Student: How can a small helical protein grip a surface where exposed aromatic rings lie among charged side chains? The target is a bacterial deoxycytidylate deaminase: MSDKWHDRFLRLAHEVASWSKDRSTQVGAVLIRDDRTPITFAYNGFPRNIDDMVEERHERPTKYQWTSHAEENAICNAARMGASTHGSTLYVTHYPCCGCARKIIQAGISRVVVDGATMDGPFMERWEADIKTSDTMFEEAGVSVVVATHAKTD

The starting minibinder has 73 residues: SEEERSLKRQKKEQQRKVDALWNEISRRYSAAGGGVPDSELEASFRGLLELAKEMKALIDRSDAAYARRKAAQ

The two are predicted to dock like this:
């Protein structure tokens, strides 16, 4: 797949990420069929109808209990719509953690495209061990991982 | 506040617009068996991007209204 399409879908993922209330890491995801038609999109945040204006729920470490990851939200959105994720591509702004990697694999997603611009700094340092586990799982499951070098945040 | 309530309603309406366009694209292109021309698909994603930017603007206004109310307390 050409870099033009990676750029398009990662730009959309970053725009959706900007909707997130998370002040540390805003993550966006776009789930696309193998013919490049859309399935769904999502960002990290509290589940539907959960009050995200309660400040205490955004404080570490408890925010990790309240926040649902963009990747799992995208998979759950597809499930709510009755849309198959088998053979699809997940465009995501940040490399998936191991919990999301398991869900991606079990959902039958065949390829993950990550913005290379987010693969350094505090996010990578904080989650490095978790991400190494994710990478191993993707390799063993035959999930293709592409780190895109042309994606931009605006 | 009424400003916050009004912006919440506007965000819900914007979400409906995003979902509607996304669903229309998905249904239409699935019905075409995936044989959608590149230029048509690109135009569709430009539309989604614009709606998403409008949602971000509403979110920023809503956050600003909340901050003004809290600063006034």
């Amino acid at each position: 797949m050409s870099d033009k399409w990676h750029d398009r879908f990662l730009r959309l993922a970053h725009e959706v990420a900007s909707w997130s209330k998370d002040r540390s890491t805003q993550v966006g995801a776009v789930l696309i069929r193998d013919d490049r038609t859309p399935i769904t999109f999502a960002y990290n945040g509290f589940p539907r109808n959960i009050d995200d204006m309660v400040e205490e729920r955004h404080e570490r470490p408890t925010k990790y209990q309240w926040t649902s990851h963009a990747e799992e939200n995208a998979i759950c959105n597809a499930a709510r719509m009755g849309a198959s994720t088998h053979g699809s591509t997940l465009y995501v702004t940040h490399y998936p953690c191991c919990g999301c990697a398991r869900k991606i694999i079990q959902a039958g997603i065949s390829r993950v495209v990550v913005d290379g611009a987010t693969m350094d700094g505090p996010f990578m340092e904080r989650w490095e061990a978790d991400i190494k586990t994710s990478d191993t799982m993707f390799e063993e499951a035959g999930v293709s991982v592409v780190v895109a070098t042309h994606a931009k945040t605006d | 506040s009424e400003e916050e309530r009004s912006l919440k309603r506007q965000k819900k309406e914007q979400q409906r617009k995003v979902d509607a366009l996304w669903n229309e694209i998905s249904r239409r292109y699935s019905a075409a068996g995936g044989g959608v021309p590149d230029s048509e698909l690109e135009a569709s994603f430009r539309g989604l991007l614009e709606l998403a930017k409008e949602m971000k603007a509403l979110i920023d206004r809503s956050d600003a209204a909340y901050a003004r109310r809290k600063a006034a307390q």

Tutor: It has to cover the nonpolar surface while leaving polar groups with partners or water. The structures and binding effects are all computed estimates, which experiments would have to confirm. Each variant is compared with the baseline, the best design so far.

Student: Does Q15W give the binder better affinity than the starting design has?

Tutor: No, predicted affinity is about equal, so Gln15 stays. On helix 1, it grazes target Trp19 and Phe41. Tryptophan only grazes target Phe41 and Arg48, so its larger surface seems to go unused.

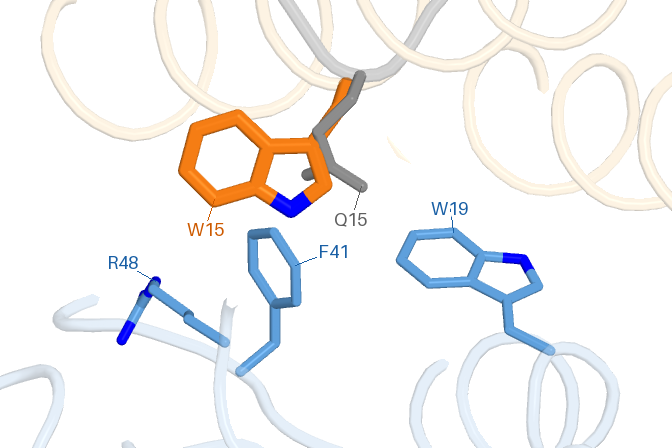
Q15W near target Trp19, Phe41 and Arg48, with the old side chain gray, the new one orange and target residues blue. Only one of the repeated predictions is pictured each time, with dashes for its possible hydrogen bonds; the text follows the consensus of the predictions, so the two can differ.

Student: Does W22Y with K56I retain, exceed or fall short of baseline binding?

Tutor: It falls far short in the prediction, with no reliable placement. Binder Trp22 lies against target Leu12, Val30 and Pro38 through Phe41, hydrogen-bonding to the Ile39 backbone, while Lys56 meets target Ser18. Tyrosine may not replace that broad indole, but either substitution could be responsible.

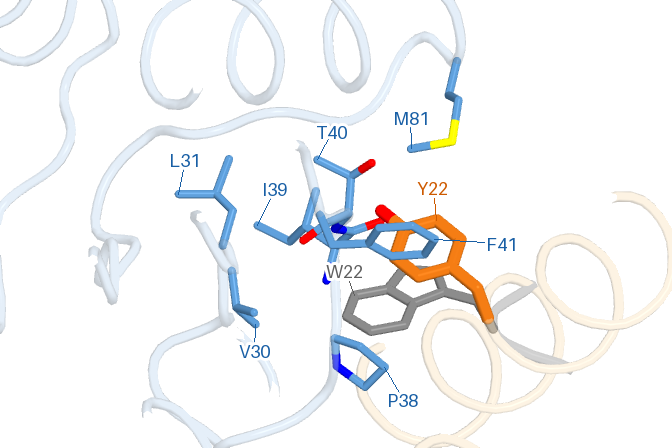
W22Y overlaid on the earlier pose, near target Val30, Pro38, Ile39 and Phe41.

Student: Does A52Y reduce binding?

Tutor: Yes, predicted binding drops sharply. Ala52, on helix 2, sits against target Glu15 and Trp19. The variant has no dependable pose, though a rigid ring plausibly crowds this spot.

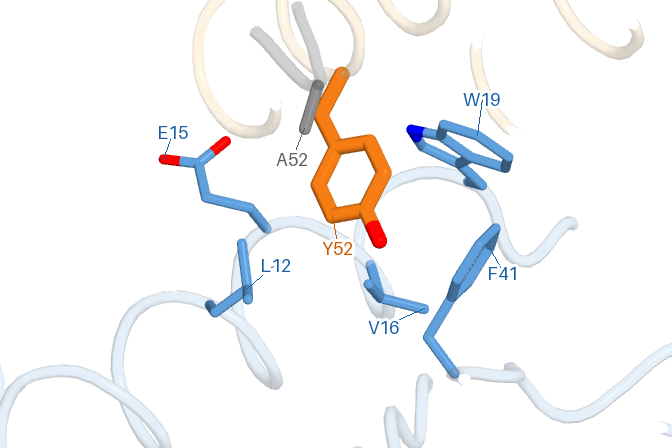
A52Y among target Leu12, Glu15, Val16, Trp19 and Phe41.

Student: How does predicted affinity change with K56L and D63Y?

Tutor: It falls steeply, and the binding arrangement becomes uncertain. In the baseline, Lys56 touches target Ser18 and Asp63 forms a salt bridge with target Lys21. Both charges go at once, so their effects cannot be separated.

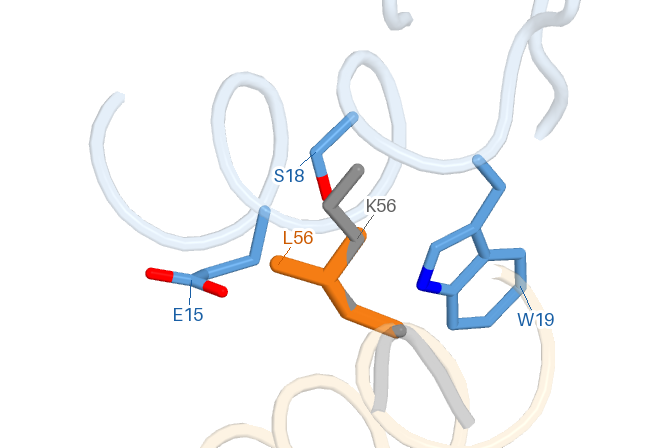
K56L beside target Glu15, Ser18 and Trp19.

Student: Does E42A give better affinity than the baseline has?

Tutor: Yes, predicted affinity is better, and this becomes the baseline. Glu42 on helix 2 pairs with target Arg8, whereas alanine rests against target Trp5. Binder Asp38 gains a salt bridge to target Arg36, while binder Asp63 loses its own. A small, helix-favoring side chain may suit this spot better than an exposed ion pair.

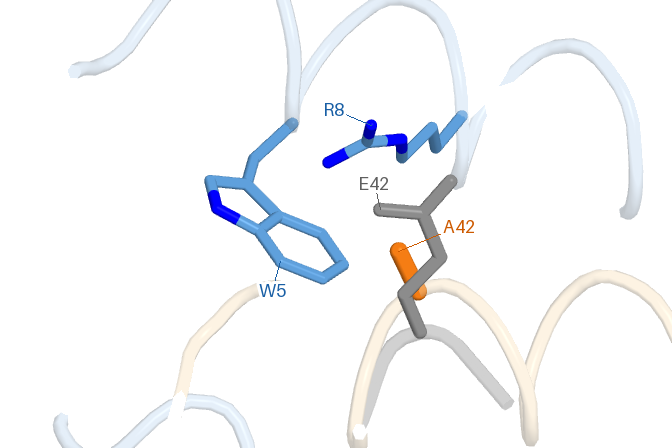
E42A beside target Trp5 and Arg8.

Student: Does M55I retain, exceed or fall short of that binding?

Tutor: It is predicted to fall short. Both side chains contact target Trp19, though binder Ser26 loses its packing against target Pro38. Flexible methionine may follow the ring better than branched isoleucine.

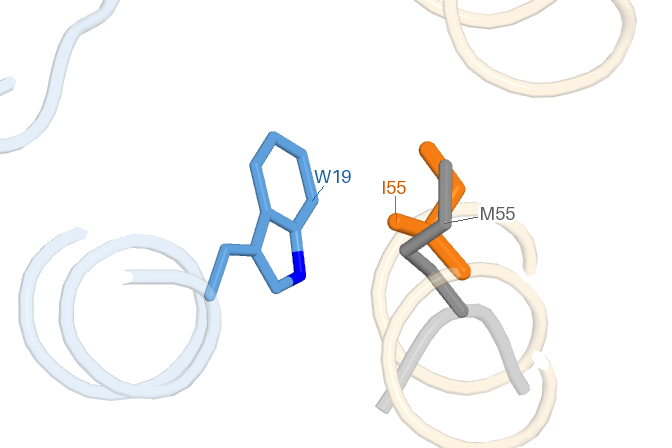
M55I beside target Trp19.

Student: Do A42G and K56L together reduce binding?

Tutor: Yes, modelled binding is far weaker, with no trustworthy pose. Glycine removes the methyl touching target Trp5 and can loosen a helix, while leucine replaces the lysine beside target Ser18. Either could matter.

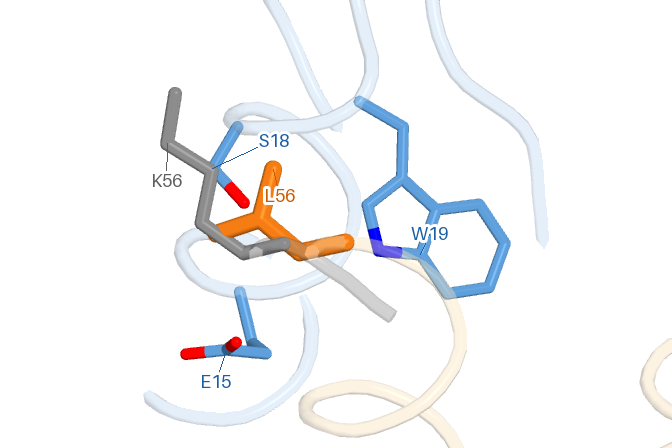
K56L near target Glu15, Ser18 and Trp19.

Student: What happens to predicted affinity with A52K?

Tutor: It falls a long way. Lysine might seem a partner for target Glu15, but no convincing complex emerges. Fitting a charge into alanine's place against target Trp19 may be too costly.

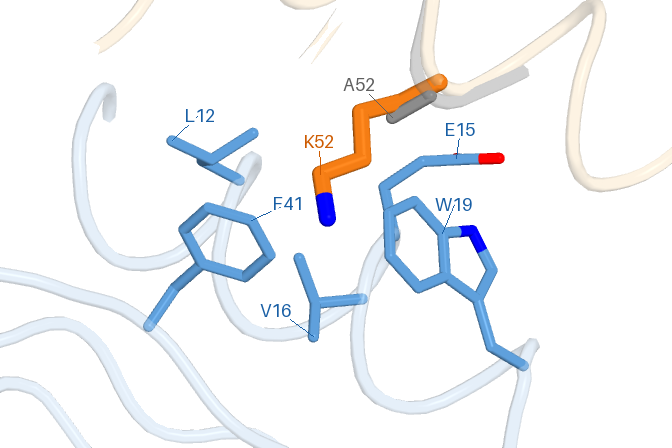
A52K overlaid on the earlier pose, near target Glu15, Trp19 and Phe41.

Student: Does K53R improve on the baseline's affinity?

Tutor: No, predicted affinity is poorer. Lys53 on helix 2 touches target Glu15, close to the like charge of target Arg11. Arginine adds a salt bridge to that glutamate, but binder Val18 loses target Trp19 and binder Ser26 loses its hydrogen bond to target Pro38. Those losses may outweigh the local gain.

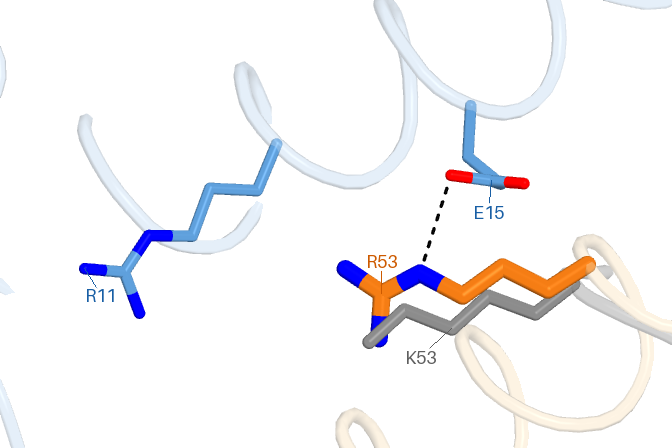
K53R beside target Arg11 and Glu15.

Student: Does D38L match, exceed or fall short of the baseline?

Tutor: Its computed binding falls far short. Asp38, early in helix 2, touches target Trp5 and pairs with target Arg36. Leucine contacts both but cannot form the salt bridge, which suggests that the charge matters.

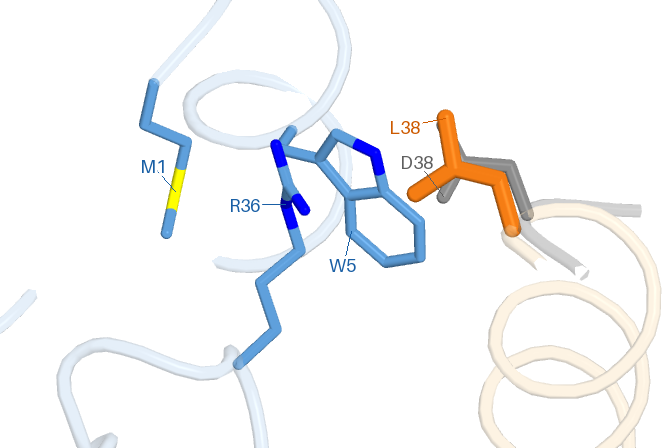
D38L near target Met1, Trp5 and Arg36.

Student: Does L41I reduce binding?

Tutor: Yes, it is predicted to. Binder Leu41 reaches target Trp5 and Arg36, while isoleucine keeps only Trp5. Branching nearer the backbone apparently fits less well.

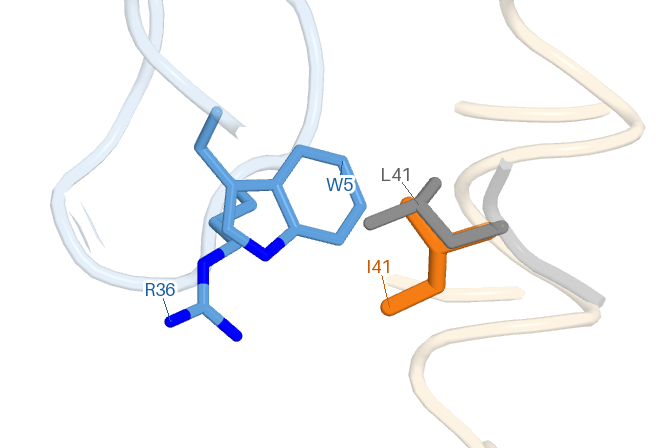
L41I beside target Trp5 and Arg36.

Student: Describe the change in predicted affinity from Q15R with A52M.

Tutor: It rises, and both enter the baseline. Arg15 lies against target Trp19 and Phe41, which glutamine only brushes. Met52 keeps alanine's contacts and adds target Phe41. Arginine suits aromatic faces, and flexible, uncharged methionine may fit where tyrosine and lysine do not, but neither substitution can take sole credit.

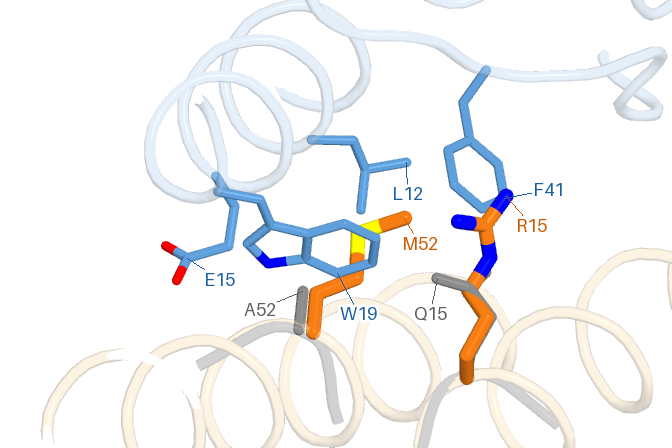
Q15R and A52M with target Leu12, Glu15, Trp19 and Phe41.

Student: Does L48W give better affinity than this baseline has?

Tutor: No, predicted affinity is far poorer. Leu48 on helix 2 touches target Leu12, and tryptophan adds target Val16 and Phe41. The contacts do not explain the loss, though crowding is possible.

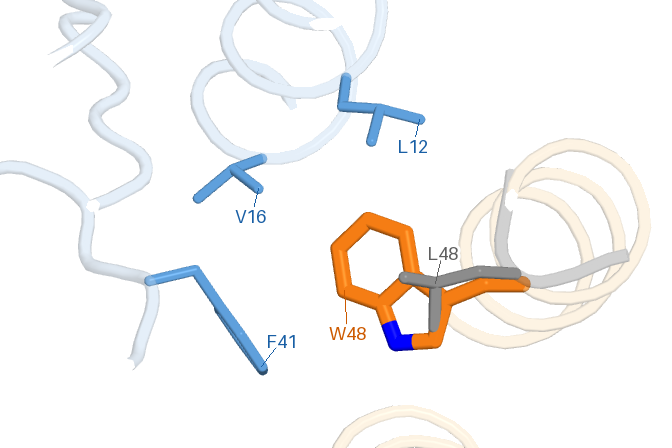
L48W near target Leu12, Val16 and Phe41.

Student: Does Y29N retain, exceed or fall short of baseline binding?

Tutor: It is predicted to exceed it, and is carried forward. Tyr29 on helix 1 scarcely reaches target Thr37. Asparagine hydrogen-bonds to that threonine and to the backbone of target Asp35, so a short amide seems to suit this polar loop.

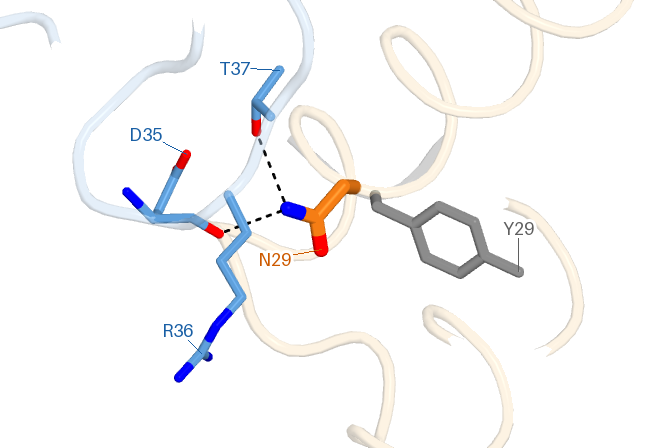
Y29N beside target Asp35, Arg36 and Thr37.

Student: Does S26R reduce binding?

Tutor: No, predicted binding holds, but without a gain Ser26 stays. Serine hydrogen-bonds to the target backbone at Pro38. Arginine bonds at Ile39 instead and touches target Thr37, Pro38 and Met81, apparently an even trade.

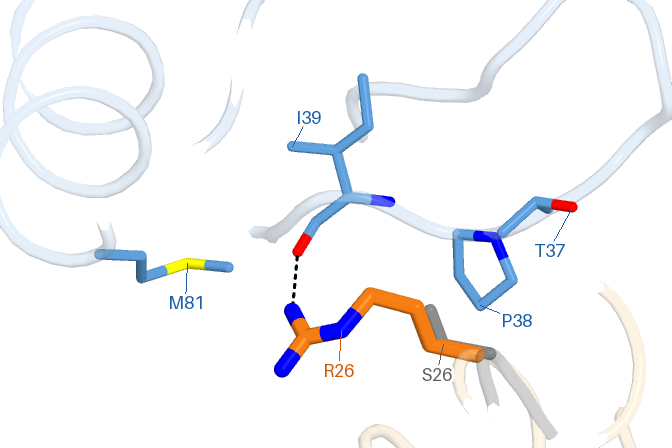
S26R among target Thr37, Pro38, Ile39 and Met81.

Student: How does predicted affinity respond to D19L?

Tutor: It falls. Leucine settles against target Phe41, which binder Asp19 only skims, but binder Arg15, a helical turn away, loses target Trp19 and Phe41. The two side chains may compete for that surface.

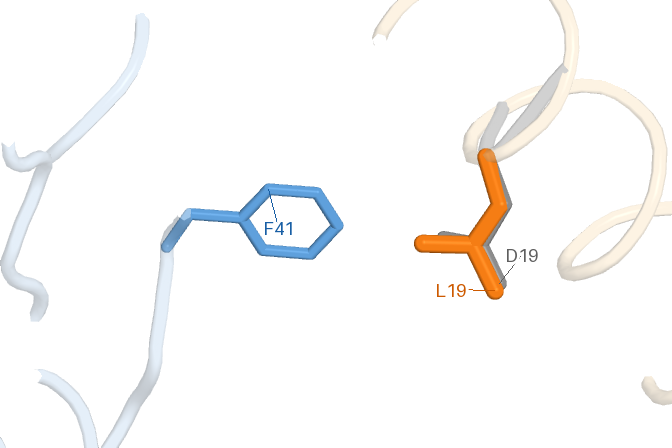
D19L beside target Phe41.

Student: Does S30T give better affinity than the baseline has?

Tutor: No, predicted affinity is about equal, and Ser30 remains. Serine hardly meets target Thr37. Threonine hydrogen-bonds to target Arg33, but binder Ala42 loses target Arg8 and binder Met52 loses target Phe41, perhaps cancelling the benefit.

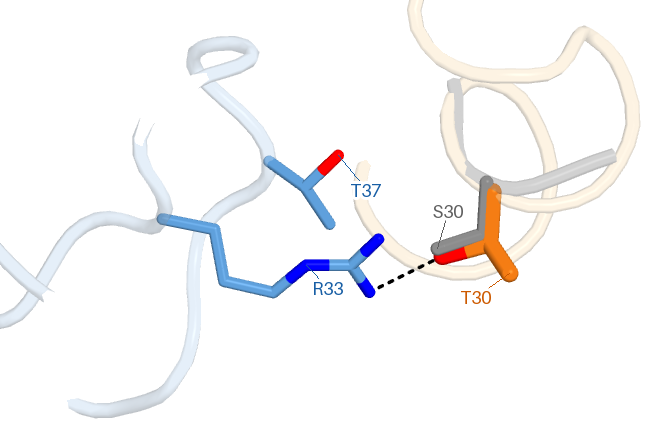
S30T near target Arg33 and Thr37.

Student: Which design ranks best overall?

Tutor: The one carrying Q15R, Y29N, E42A and A52M, with a confidently modelled interface and far better predicted binding than the start: SEEERSLKRQKKEQRRKVDALWNEISRRNSAAGGGVPDSELAASFRGLLELMKEMKALIDRSDAAYARRKAAQ

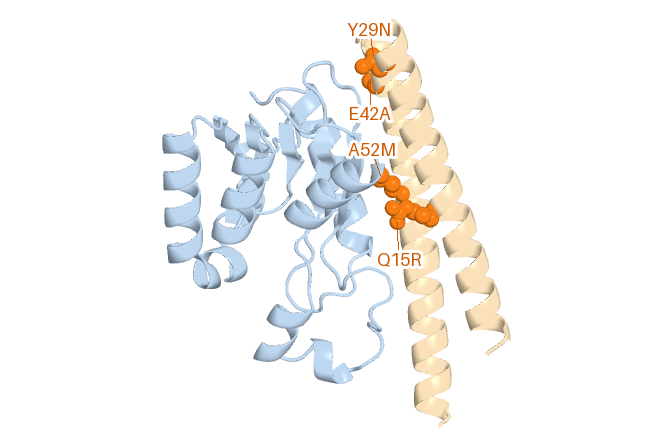
The final complex, with the target pale blue, the binder pale orange and side chains that differ from the start as orange spheres.

Student: What does this target want from a binder?

Tutor: The predictions favor well-fitted cover for its aromatic rings. Around target Trp19 and Phe41, that means binder Arg15 together with Met52, supported by Val18 and flexible Met55. At target Trp5, it means small Ala42 and nonpolar Leu41, with acidic Asp38 pairing with target Arg36. Between these patches, binder Trp22, Phe45 and Leu48 supply nonpolar packing, while Asn29 offers hydrogen bonds to the target's loop.

They disfavor tyrosine or lysine at binder position 52, tryptophan at 48, isoleucine at 41 or 55, leucine at 19 or 38, and arginine at 53. Replacing binder Trp22 or Lys56 also looks risky, although that evidence comes only from paired substitutions. An added contact is no assurance of better predicted binding, especially when existing ones are lost.